# Minibinder variants against a Weeksellaceae DUF1902 domain-containing protein

Target sequence: MENITFWRYQIINKGTMETPFYGVHEVYIDEKTAKVIMWTEDPVALGNYEDIEELRSDLQKILSDIKKQPILLEPDLENDLER

Starting binder sequence: GAARIARELERLMKGVTSNPKWNRRFERRFARPGKRFRVPPGVSDEETVRVFVDNMIELAEKVLREGYDPDLQRGLDYLRNFDPAEFVRWLEAN

Predicted structure:
Amino acid sequence: MENITFWRYQIINKGTMETPFYGVHEVYIDEKTAKVIMWTEDPVALGNYEDIEELRSDLQKILSDIKKQPILLEPDLENDLER
Amino acid sequence: GAARIARELERLMKGVTSNPKWNRRFERRFARPGKRFRVPPGVSDEETVRVFVDNMIELAEKVLREGYDPDLQRGLDYLRNFDPAEFVRWLEAN
Repeated sequence: MENITFWRYQIINKGTMETPFYGVHEVYIDEKTAKVIMWTEDPVALGNYEDIEELRSDLQKILSDIKKQPILLEPDLENDLER
Repeated sequence: GAARIARELERLMKGVTSNPKWNRRFERRFARPGKRFRVPPGVSDEETVRVFVDNMIELAEKVLREGYDPDLQRGLDYLRNFDPAEFVRWLEAN
């Protein structure tokens, strides 16, 4: 069983569509429902790695993940339930 | 909220396993000072704990594949039997 996803990198726009402010964030998912459970407030920090191969692997995952996912507007995440 | 949950899970796991690679990778992703999480409306603390624990399990499994450590294996066994609801009740009481 390898189709379970617990988290992904994703671009989040913390601005507006007219004045965007993009960053790469970690988005954490309930694997059964695909529900977003939480995301990081701040963009990923790509520093303080002790293993260069871990940094390279993270960069590869970032590129792969952001190609697969839409850019999220942060207010939409906060207001996931429309009235 | 989520930052408190991550910090308390870190404290708990430092008492369970001392594997340095797992501890450092967990800290970087979840418990680094200043690490902040946003949680959407309608997500319970239990759901948050469950997602943290699922990710901790995945990380422990990855580190063990890179090199077996019976100390980390004990931590993984602990996590696989972890009760998120009981942990949330403990947090609410403290």

All structures and binding outcomes here are computed predictions, not measurements.

## 1. R38Y

Q: Binder Arg38, on the strand, pairs with the backbone of target Trp39 and forms salt bridges with target Glu41, Glu74 and Glu78. With the starting design as the baseline, what does R38Y do?

A: It is predicted to impair binding. Tyr38 keeps the backbone pairing and rests against target Trp39, Glu41 and Glu78, without salt bridges. A rigid aromatic ring may fit this acidic patch poorly.

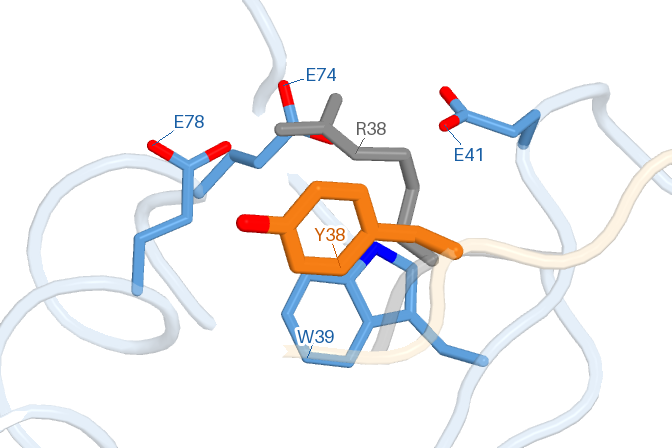
R38Y, with the old side chain gray, the new one orange, and target Trp39, Glu41, Glu74 and Glu78 blue. Throughout, dashed lines are the polar contacts of just the one model drawn; some don't hold up in repeat predictions, and the text doesn't count them.

## 2. R38V

Q: How does R38V fare, replacing the same salt-bridging arginine with a small, branched side chain?

A: Predicted binding is about unchanged, and the baseline stays. Val38 keeps the backbone pairing and contact with target Trp39 and Glu41. The salt bridges therefore seem dispensable, perhaps because valine suits a strand and avoids repelling nearby target Lys14.

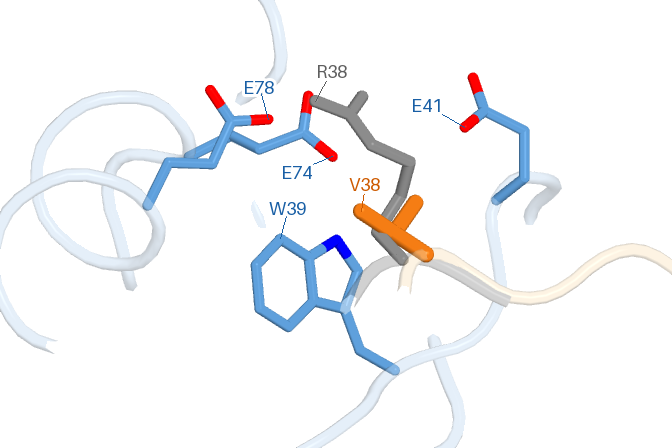
R38V beside target Trp39, Glu41, Glu74 and Glu78.

## 3. F52N

Q: Phe52, in the binder's third helix, lies against target Met38. What follows from F52N?

A: The modelled interaction gets weaker. Asn52 still reaches Met38, but a small polar amide is probably a poorer partner for methionine than a hydrophobic ring.

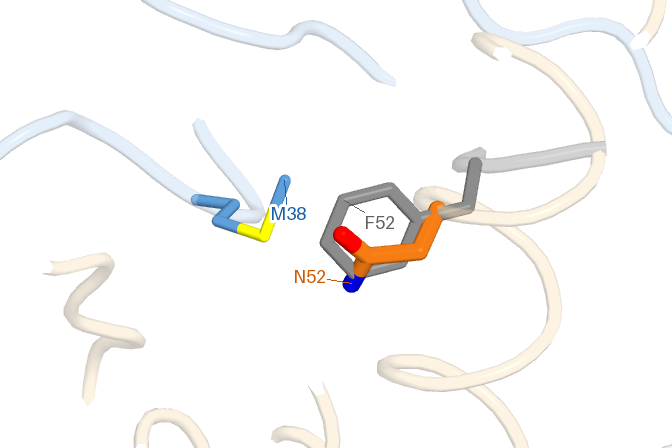
F52N beside target Met38.

## 4. K35I

Q: Binder Lys35, in the loop before the strand, forms a salt bridge with target Glu26. What is the effect of K35I?

A: The substitution is expected to reduce affinity. Ile35 makes no lasting contact with the target, so the lost charge pair is the likely cause.

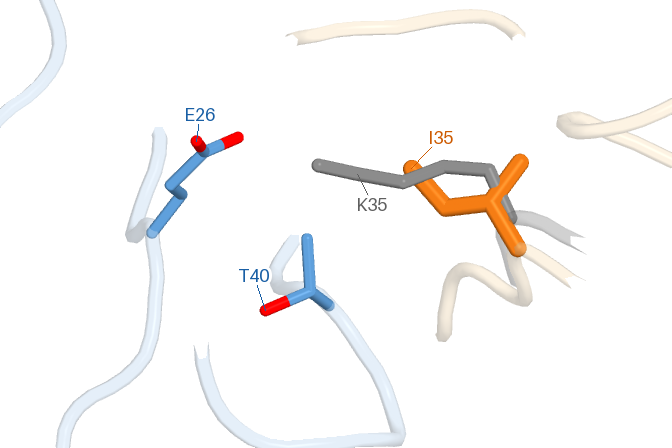
K35I with target Glu26 and Thr40.

## 5. R24Y

Q: Arg24, in the binder's second helix, makes a salt bridge with target Glu50. How does R24Y compare?

A: Expected affinity stays about level, and the baseline keeps arginine. Tyr24 still touches Glu50 and hydrogen-bonds to the backbone of target Asn48, which may offset the missing salt bridge.

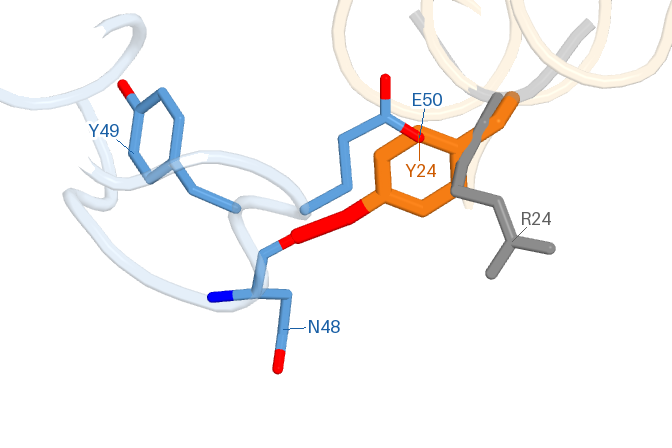
R24Y near target Asn48, Tyr49 and Glu50.

## 6. F30V/K35N

Q: Binder Phe30, in the second helix, contacts target Tyr28, while binder Lys35 pairs with target Glu26. What happens with F30V/K35N?

A: This mutant is expected to be a far weaker binder. Val30 only grazes Tyr28, and Asn35 finds no stable partner. Losing both ring packing and the salt bridge could explain the drop, though neither substitution's share is isolated.

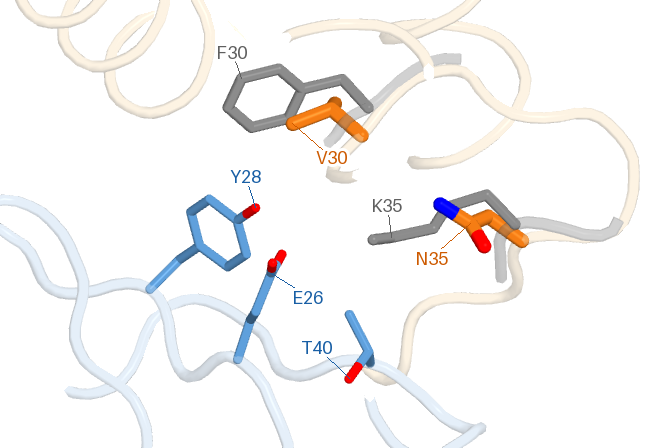
F30V/K35N with target Glu26, Tyr28 and Thr40.

## 7. R29V

Q: Binder Arg29, also in the second helix, rests on target Trp7. What does R29V do?

A: It is predicted to impair binding. Val29 loses Trp7 and merely brushes target Glu26 and Tyr28. Arginine can lie along an indole ring, whereas valine is probably too short to reach it.

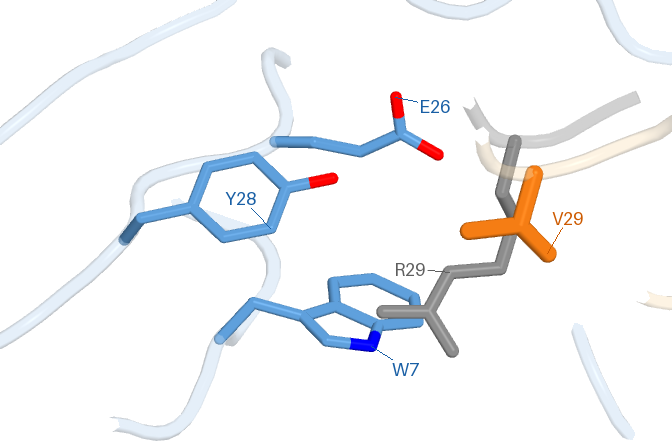
R29V near target Trp7, Glu26 and Tyr28.

## 8. E47L

Q: Glu47, in the binder's third helix, forms a salt bridge with the target's Lys35 and sits near the target's negatively charged Asp30. How does E47L fare?

A: It is expected to enhance affinity and becomes the baseline. Leu47 settles against target Ile37, and binder Val39, Arg50 and Asp54 gain contacts with target Met38, Ile4 and Asn3, respectively. Hydrophobic packing and relief from repulsion plausibly outweigh the lost salt bridge.

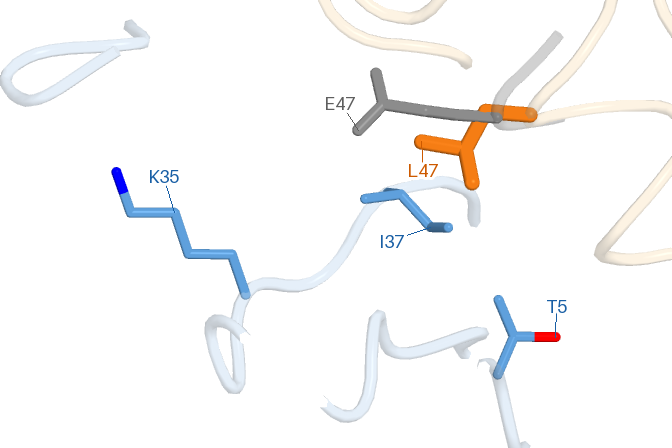
E47L with target Thr5, Lys35 and Ile37.

## 9. N55F

Q: In this baseline, binder Asn55 on the third helix touches target Trp7 and Tyr28 and hydrogen-bonds to Trp7. What follows from N55F?

A: The modelled interaction gets weaker. Phe55 touches Trp7 but loses the hydrogen bond and the Tyr28 contact, and binder Asp54 loses a hydrogen bond to the backbone of target Ile4. Despite its aromatic neighbours, this position seems to prefer a compact polar group.

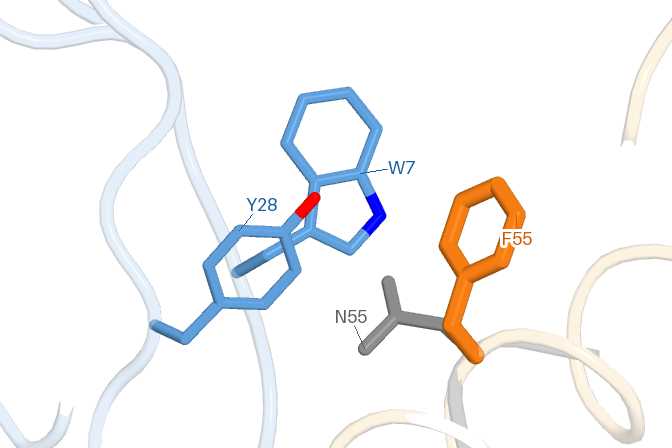
N55F beside target Trp7 and Tyr28.

## 10. V51A

Q: Binder Val51, in the third helix, contacts target Thr5, Tyr28, Ile37 and Met38. What is the effect of V51A?

A: It is predicted to improve binding and joins E47L in the baseline. Ala51 retains only the Tyr28 contact. Elsewhere, binder Arg24 replaces binder Arg28 in a salt bridge with target Glu54, and Arg28 hydrogen-bonds to the backbone of target Gly47 and Asn48. A smaller side chain may let the binder seat more comfortably, although the local contacts alone do not explain the gain.

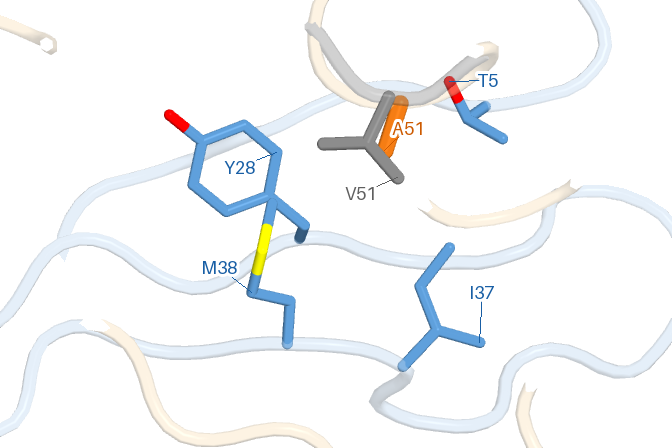
V51A among target Thr5, Tyr28, Ile37 and Met38.

## 11. G34N

Q: Gly34, in a binder loop, has only glancing contact with target Asp42. How does G34N compare?

A: The modelled interaction is much the same, and the baseline stands. Asn34 is just as peripheral, which probably explains the tolerance.

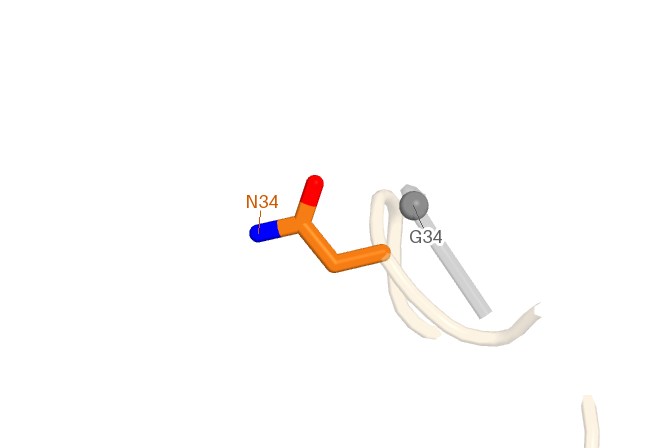
G34N, with no target residue close enough to draw.

## 12. A2F/R38M

Q: Binder Ala2, in the first helix, scarcely reaches target Met38, while binder Arg38 lies on target Trp39 and pairs with the nearby glutamates. What does A2F/R38M do?

A: Expected affinity hardly moves, and neither substitution is kept. Phe2 contacts target Met38, and the binder's new Met38 preserves the backbone pairing and packing with target Trp39 and Glu41. This fits a nonessential charge at binder position 38, though opposing effects could cancel.

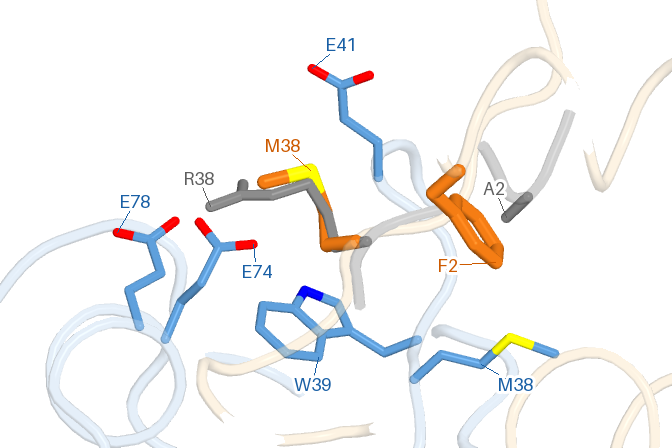
A2F/R38M with target Met38, Trp39, Glu41, Glu74 and Glu78.

## 13. D54L

Q: Binder Asp54, in the third helix, hydrogen-bonds to the backbone of target Ile4 and Thr5 and to the Thr5 side chain. What happens with D54L?

A: It is expected to reduce affinity sharply. Leu54 leans on target Phe6 instead, and binder Asn55 loses a hydrogen bond to target Tyr28. Nonpolar contact apparently cannot replace the carboxylate's hydrogen bonds.

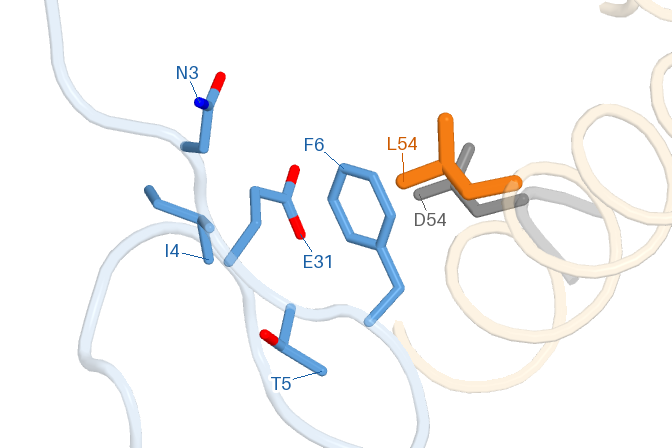
D54L near target Asn3, Ile4, Thr5, Phe6 and Glu31.

## 14. F37L

Q: Phe37, on the binder's strand, nestles against target Tyr28, Met38 and Thr40. How does F37L fare?

A: The modelled interaction gets much weaker. Leu37 contacts target Met38, Trp39 and Thr40 but misses Tyr28. Hydrophobicity alone seems insufficient here, and the broad, flat ring probably fills the site better.

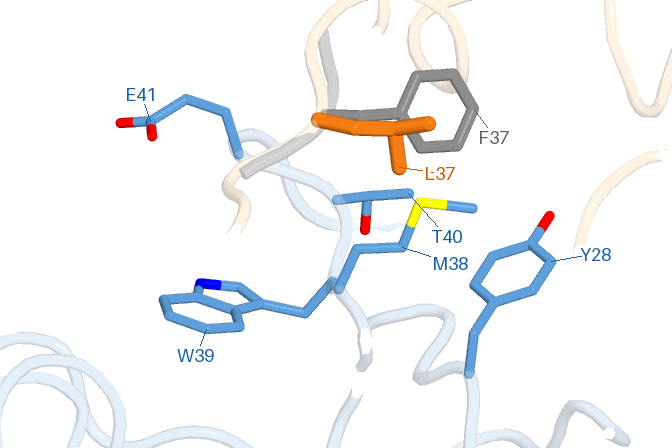
F37L with target Tyr28, Met38, Trp39, Thr40 and Glu41.

## 15. F26A/P40A

Q: Binder Phe26, in the second helix, has no persistent target contact, and binder Pro40, just after the strand, touches target Ile37, Trp39 and Arg83. What follows from F26A/P40A?

A: The mutant is expected to be a stronger binder, and both substitutions enter the baseline. Ala26 stays off the interface, while Ala40 touches target Ile37 and forms a backbone hydrogen bond with it. Binder Thr48 gains contact with target Met38, and binder Phe52 takes over from Phe37 against target Tyr28. Unlike proline, alanine has a backbone NH that can extend the strand pairing. That is a plausible cause, but neither substitution is tested alone.

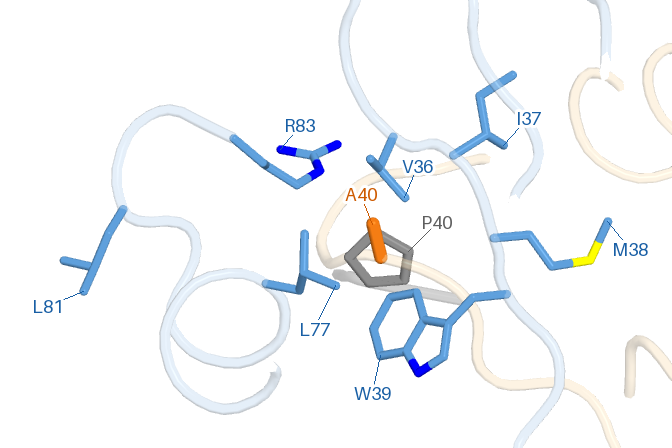
P40A with nearby target residues, including Ile37, Trp39 and Arg83.

## 16. V39M

Q: Val39, on the binder's strand, sits against target Met38. What is the effect of V39M?

A: Predicted binding is essentially unchanged, so valine stays. Met39 keeps that contact, while binder Thr48 and Ala51 lose theirs with target Met38 and Tyr28, respectively. The extra length appears to bring no net benefit.

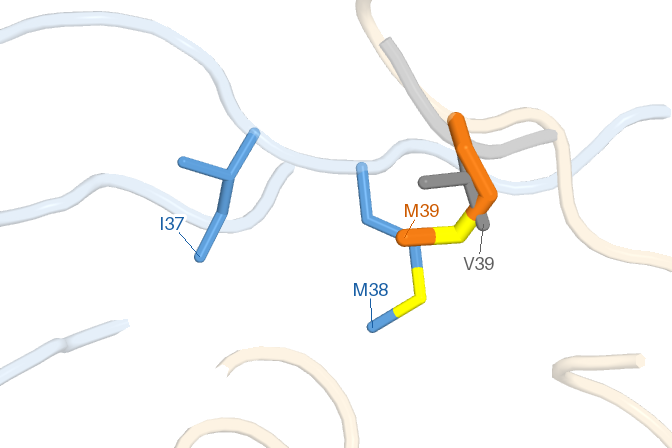
V39M beside target Ile37 and Met38.

## What the predictions favor

The best design carries F26A/P40A/E47L/V51A. It is expected to be a far stronger binder than the start, and its interface is modelled with confidence.

Final sequence: GAARIARELERLMKGVTSNPKWNRRAERRFARPGKRFRVAPGVSDELTVRAFVDNMIELAEKVLREGYDPDLQRGLDYLRNFDPAEFVRWLEAN

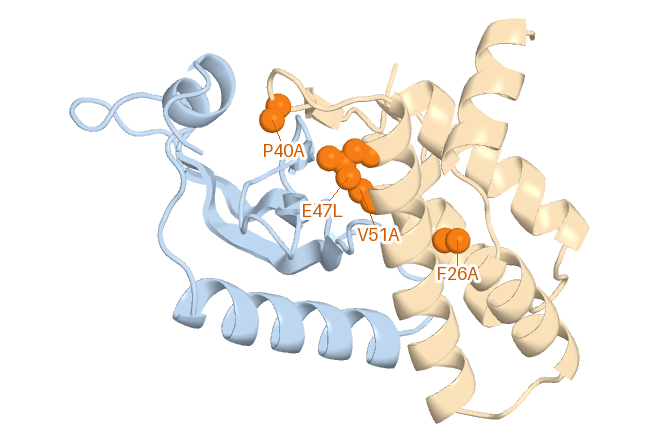
The final complex, with the target pale blue, the binder pale orange, and side chains that differ from the start as orange spheres.

The predictions favor a binder whose residues 36, 38 and 40 pair backbone to backbone with target Glu41, Trp39 and Ile37, apparently helped by a free NH at position 40. Around this pairing, they favor aromatic rings at binder positions 37 and 52 against target Met38, leucine at 47 against target Ile37, and a small residue at 51 beside target Tyr28.

The favored polar residues are binder Asp54 at target Thr5, binder Asn55 at target Trp7 and Tyr28, binder Lys35 at target Glu26, and the long binder Arg29 on target Trp7. Binder positions 24, 34 and 39 tolerate the replacements tried, and 38 accepts valine.

In the binder, the predictions argue against hydrophobic replacements at 29, 35, 54 and 55, tyrosine at 38, the F30V/K35N pair, and removing the ring at 37 or 52.